Student: The target is the molybdopterin synthase sulfur carrier subunit from Blastopirellula: MARNNPMQIIIPTSLRSSAEGNSDIDVDAASVAEALEKAFVQFPDLKHSLMDDAGMLRSHINLFVNDRNIRNLDGDATKLGAGDELLILGALAGG

The starting nanobody, numbered sequentially along its chain, is: QVQLVESGGGLVQAGGSLRLSCAVSGRSRRFYQLGWFRQAPGKEREFVATIITVIDITLYADSVKGRFTISRDTAKNMVFLQMNSLKIEDTALYYCAVSRVVEPDGRLYEDDVDYWGQGTQVTVSS

Computed backbone of the complex, before any changes:
């Protein structure tokens, strides 16, 4: 299958056990929502770590597309281009 | 290829100020933590300051807190270290460092650094 929009999801050290130890995940996705959906198919434990039972992103998790918080973009509808990076960042210790 | 080039070092009298710059070039991937380390002659390299780029959180070694300020210019791929109230014990080779890893405590560890600059010498005289 030809890749149309290859991008990476960057996994912080605190969540790597939920991604089988991987530091990043390669996916073909055109939006944040699509990227997360594909990541969760590949790593179901990651879904549990990132999403609550209501299907909402846990309050301590922030998502960044190329250094921009998606809250300042279009949220999970934020578009992704080839070579983009989606950074997952949890709360820092003590904060 | 990723390259880090430090500048701004030199000889300065105690109590003076210097501003170090680091230009990051050649990268194909983003770095999420930037920082400065230093190494005095005969000592191990030690952490000085770091900034986590996506949230602009900064952390400093206790020995420089209140005197040094790390900052960055994302558009120019540069990181800076403003050094004020310099002391003789600040004399060292200063290294720029970048990492794709953000640890839960927010600290920048040597083992997490992906690329180092060659360093710029800061010499503080009495």

Tutor: All structures and binding effects here are computed rather than measured.

Student: In the first round, does V54I/I55Y/P104E in the binder make its association with the target less stable?

Tutor: No, predicted stability is about the same. I54 keeps the valine's contacts with target F64, D67 and L87, while Y55 still covers target F64 and L89 and also reaches L92. E104 hydrogen-bonds to target S14, where proline only packed. The added contacts bring no clear net gain, so the starting design remains the incumbent.

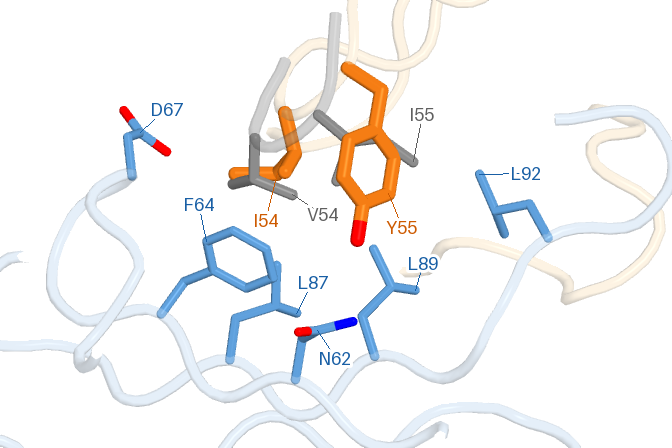
V54I and I55Y near target F64, L87 and L89, with old side chains gray, new ones orange and target residues blue. Only one of the repeated predictions is pictured each time, with dashes for its possible hydrogen bonds; the discussion ignores those that don't recur across predictions.

Student: Does the L59Y/E103H/P104V variant bind more tightly or more loosely than the incumbent?

Tutor: More tightly, by prediction, and it becomes the incumbent. In CDR3, H103 loses the glutamate's hydrogen bond to target T13 but still rests against it. V104 packs against target L92 instead of S14 and keeps the backbone bond to A93. Y59 only grazes target L92. Binder V102 also gains a backbone hydrogen bond with target T13, and binder V101 meets target R16, so the loop may sit better as a whole.

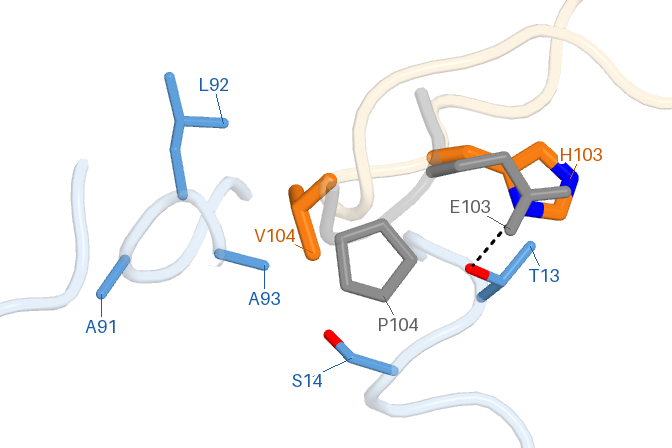
P104V and E103H near target T13, S14, L92 and A93.

Student: Assess whether R29V/Y32E/I52V damages binding.

Tutor: It does; predicted binding suffers badly, and no reliable pose emerges. In the incumbent, R29 hydrogen-bonds to target Q8, I52 brushes target L92, and Y32 lies on target I10 and L87 while hydrogen-bonding to E85. Glutamate at 32 would put a negative charge beside that acid and those hydrophobic residues, a plausible cause.

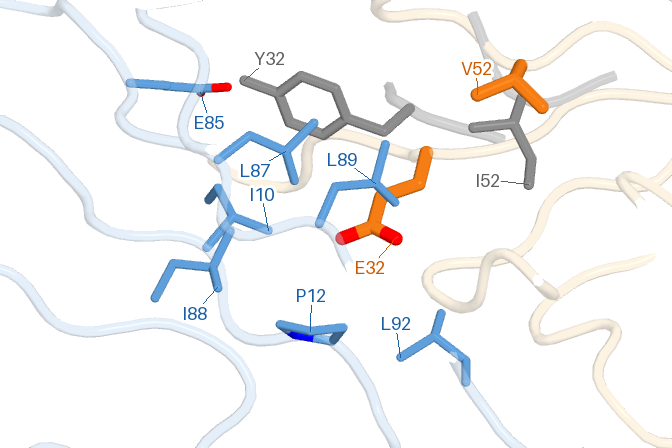
Y32E and I52V near target I10, E85, L87 and L92.

Student: Where does R30L/R100K/D105T land relative to the incumbent?

Tutor: Far below it in the predictions, with no dependable pose. Binder R30 and R100 form salt bridges with target D67 and E85 respectively, whereas D105 hardly reaches target A93. Leucine cannot pair with an acid, and lysine lacks arginine's broad hydrogen-bonding head, so weaker charge pairing is a likely explanation.

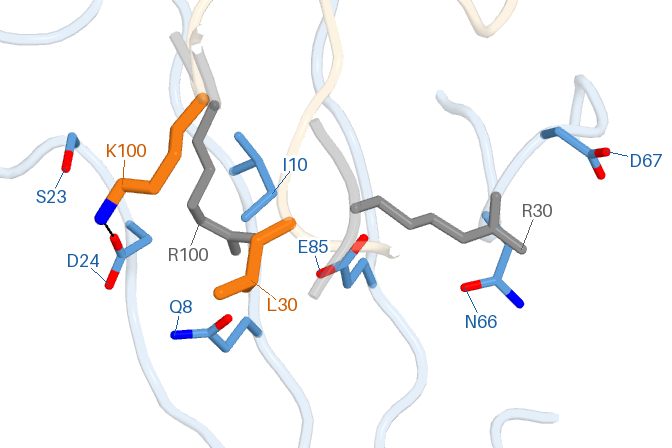
R30L and R100K near target Q8, N66, D67 and E85.

Student: Does R30P/I57L make the association less stable?

Tutor: Yes, the modelled association becomes less stable. P30 touches target D67 but loses the salt bridge and the packing against N66 and E85. L57, like the isoleucine, skims target L92. Contacts shift across CDR1: binder R27 and R29 now pair with target E85 and D84, while R29 leaves target Q8 and Y32 leaves target I10. The new salt bridges apparently fail to compensate.

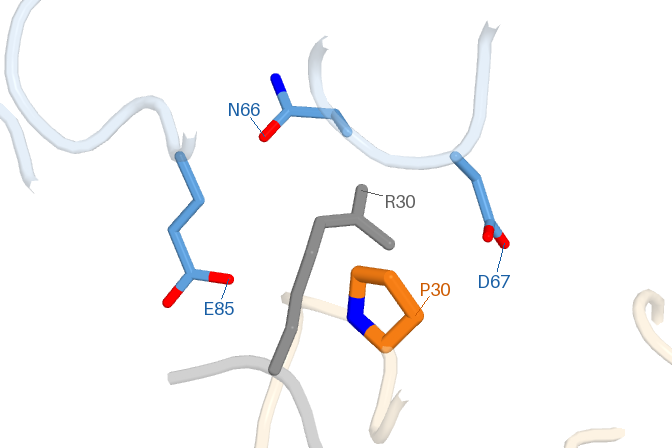
R30P near target N66, D67 and E85.

Student: Is binding tighter or looser with R29M/Y32N?

Tutor: Much looser, as computed, and the pose is uncertain. Methionine lacks the polar head of R29, which bonds to target Q8. Asparagine is probably too small and polar to replace the tyrosine ring over target I10 and L87.

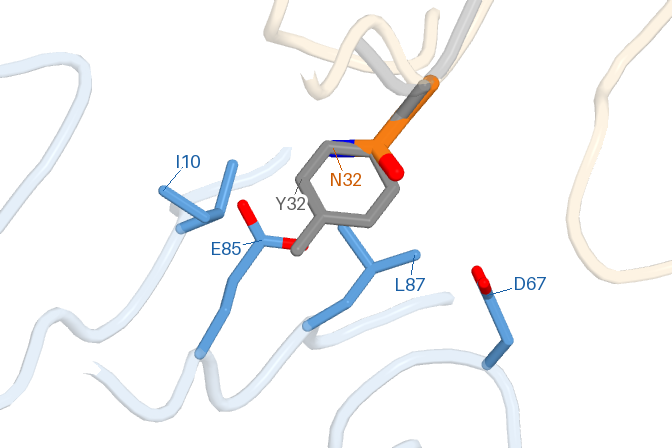
Y32N near target I10, E85 and L87.

Student: Assess whether I52F/V102W harms binding.

Tutor: It does; predicted binding falls sharply. Binder V102 fits against target L89 while its backbone bonds to T13, and I52 sits just within reach of target L92. Large aromatic rings may crowd this area, though there is no trustworthy pose to confirm it.

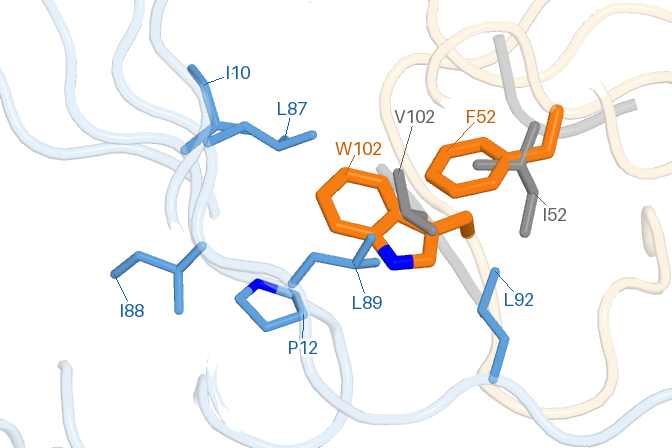
V102W and I52F near target P12, L89 and L92.

Student: Where does I57T/V101T/D105E land against the incumbent?

Tutor: Above it in predicted binding, so all three mutations carry forward. V101 packed against target R16, whereas T101 hydrogen-bonds to the backbone of target I11. T57 gives up a faint contact with target L92, and E105, like the aspartate, just grazes target A93. Threonine offers a hydroxyl at about valine's size, making the new bond a plausible source of the gain, although it is not tested alone.

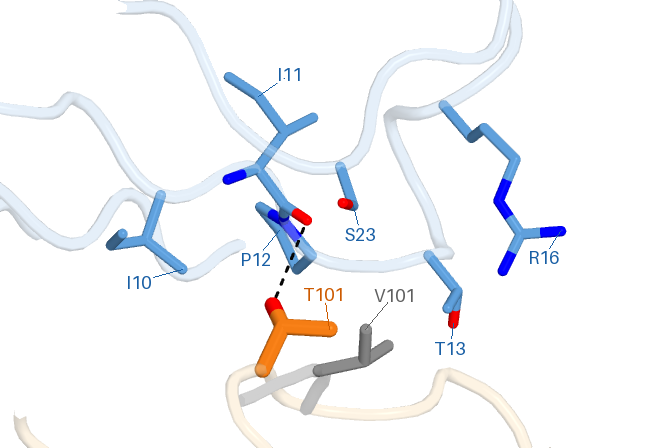
V101T near target I11, T13 and R16.

Student: Does R30Q/Y32A/Y59I destabilize the association?

Tutor: Yes, it is predicted to be far less stable, with no settled pose. Glutamine lacks the charge that R30 offers target D67, and alanine removes the ring and hydroxyl that engage target I10, L87 and E85. Y59, which now leans on target G95, is also replaced, but the CDR1 losses probably matter more.

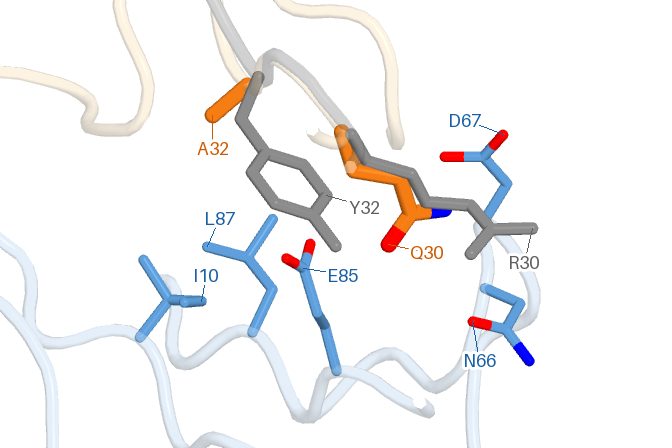
R30Q and Y32A near target I10, D67, E85 and L87.

Student: Does Y32H/E105D bind more tightly or more loosely than the incumbent?

Tutor: Far more loosely, according to the prediction. H32 keeps the hydrogen bond to target E85 and the contact with L87, but loses I10. Binder residue 105 brushes target A93 either way. This suggests that tyrosine's full reach matters, though the modest contact change does not fully explain so large a drop.

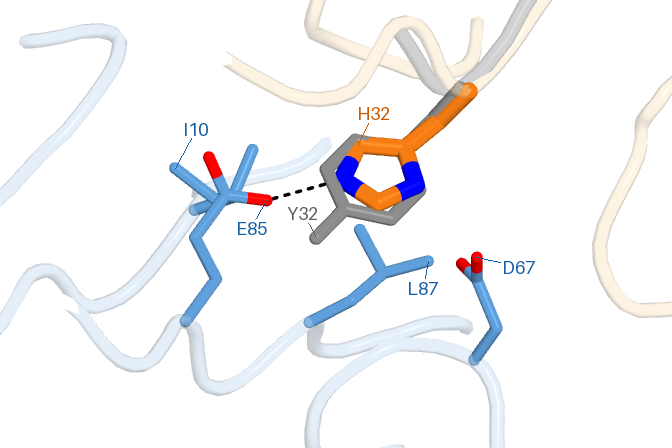
Y32H near target I10, E85 and L87.

Student: Assess whether R30N/V54W/R100F damages binding.

Tutor: It does; computed binding suffers greatly, and the binder cannot be placed reliably. Both arginines that pair with target D67 and E85 become neutral residues. Tryptophan may also be too bulky for the spot V54 fills between target F64, D67 and L87.

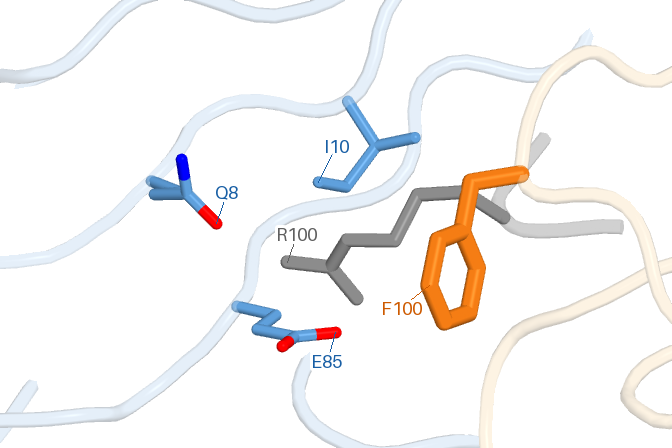
R100F, with the variant laid onto the earlier design's pose, near target Q8, I10 and E85.

Student: Where does R30K/T53I/R100P land?

Tutor: Far below the incumbent in the predictions, without a credible pose. Proline cannot reproduce the bonds from R100 to target Q8 and E85, and may bend CDR3. Lysine keeps the charge of R30 but perhaps not its network with target N66, D67 and E85. Binder T53 has only a marginal contact with target D67 to lose.

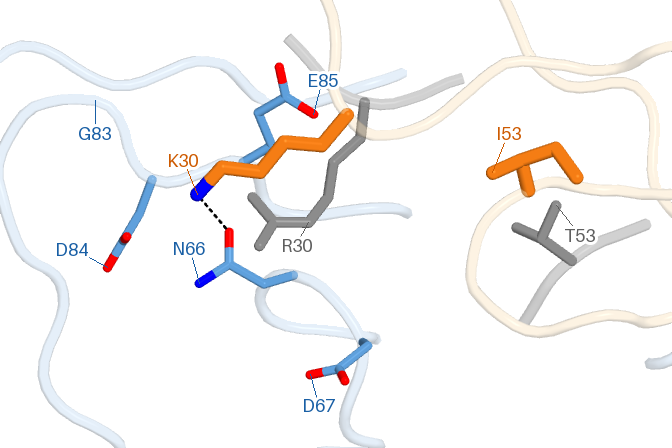
R30K and T53I near target N66, D67 and E85.

Student: Does T57S/Y59L make the association less stable?

Tutor: No, the modelled association becomes more stable, and this is the new incumbent. S57 lightly touches target L92, where threonine had no steady contact. Restoring leucine at 59 removes the contact with target G95, and binder V104 gains packing against target T13. Tyrosine at 59 thus seems dispensable, but these small shifts do not clearly explain the gain.

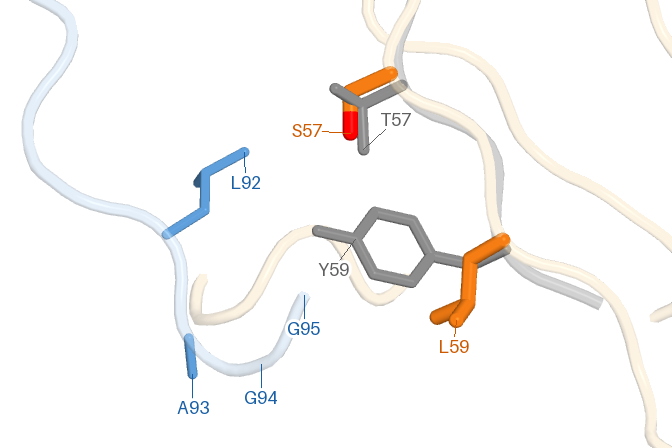
Y59L and T57S near target L92 and G95.

Student: Is Y32N/R100Y/V104L a tighter or looser binder than this incumbent?

Tutor: A much looser one, as predicted, with no convincing pose. Binder Y32 and R100 both hold target E85, so replacing them together probably undoes that anchor, along with the cover over target I10 and L87. V104 now nestles against target T13 and S14, and the effect of lengthening it cannot be separated out.

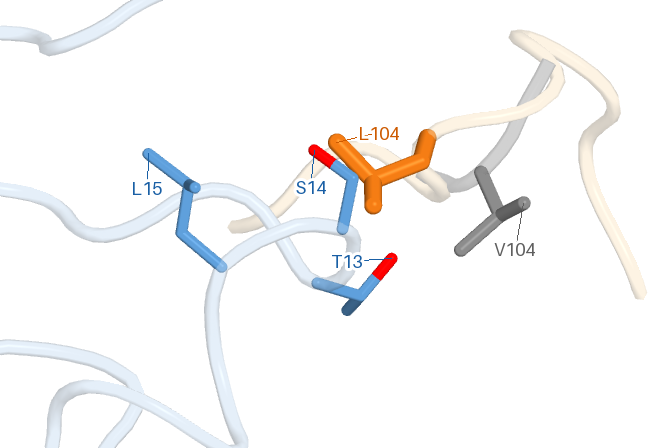
V104L, with the variant laid onto the earlier design's pose, near target T13, S14 and L15.

Student: Assess whether R100H/V102F/V104L impairs binding.

Tutor: It does; expected binding drops steeply, and the pose is unresolved. Histidine is shorter than arginine and mostly neutral, so it is a poor salt-bridge partner for target E85. Enlarging both valines may also dislodge CDR3 from target T13, S14 and L89.

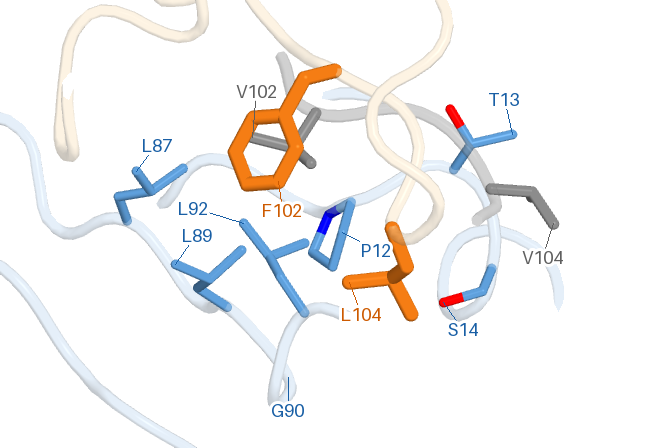
V102F and V104L near target T13, S14 and L89.

Student: Where does R30K/I55L/R100K land relative to the incumbent?

Tutor: Far below it in predicted binding. K30 keeps the salt bridge with target D67 but loses N66 and E85. K100 leaves target Q8 and E85 to pair with D24. L55 retains the contacts with target F64 and L89, while binder V104 loses target T13 and binder I52 loses target L92. Neither lysine holds E85, which suggests that arginine's shape matters as well as its charge.

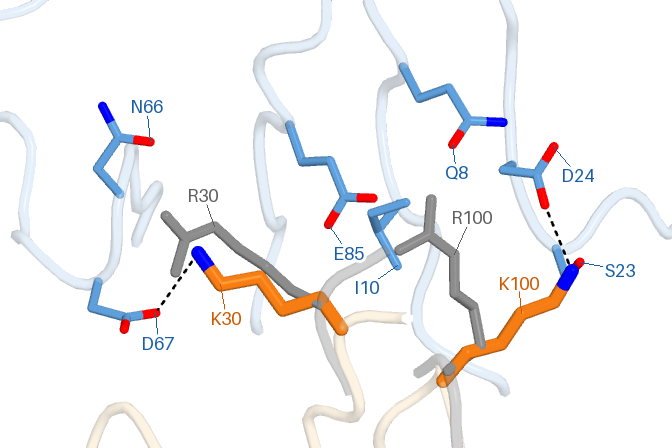
R30K and R100K near target Q8, D24, D67 and E85.

Student: Which design is best overall?

Tutor: The incumbent from the T57S/Y59L round, which differs from the start by I57S/V101T/E103H/P104V/D105E. It is predicted to bind far better than the start, with a confidently modelled interface: QVQLVESGGGLVQAGGSLRLSCAVSGRSRRFYQLGWFRQAPGKEREFVATIITVIDSTLYADSVKGRFTISRDTAKNMVFLQMNSLKIEDTALYYCAVSRTVHVEGRLYEDDVDYWGQGTQVTVSS

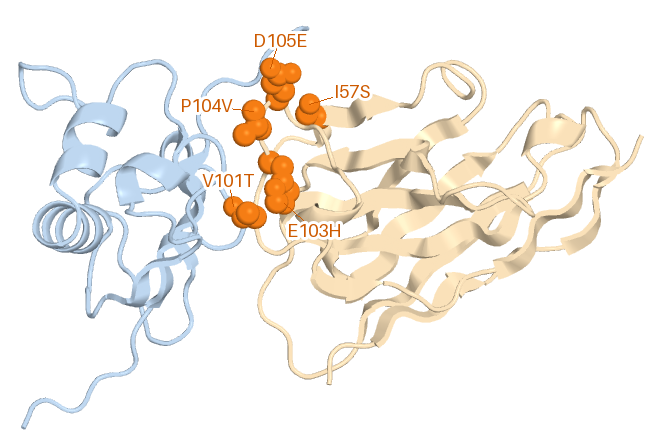
The final complex, with the target pale blue, the binder pale orange and side chains that differ from the start as orange spheres.

Student: What does this target want from a binder?

Tutor: The predictions favor arginines at binder positions 30 and 100, pairing with target D67 and E85, and tyrosine at 32, covering target I10 and L87 while bonding to E85. Hydrophobic side chains at binder 52, 54, 55 and 102 cover the target's F64, L87, L89 and L92.

Along the target loop from I11 to S14, they favor a close-fitting CDR3: threonine at 101 to bond with the target backbone, histidine at 103, and compact valines at 102 and 104 whose backbones bond to target T13.

They disfavor replacing either arginine, even with lysine, giving up the tyrosine at 32, or placing an aromatic ring at 102. Every round combines mutations, so these preferences for individual positions remain inferences.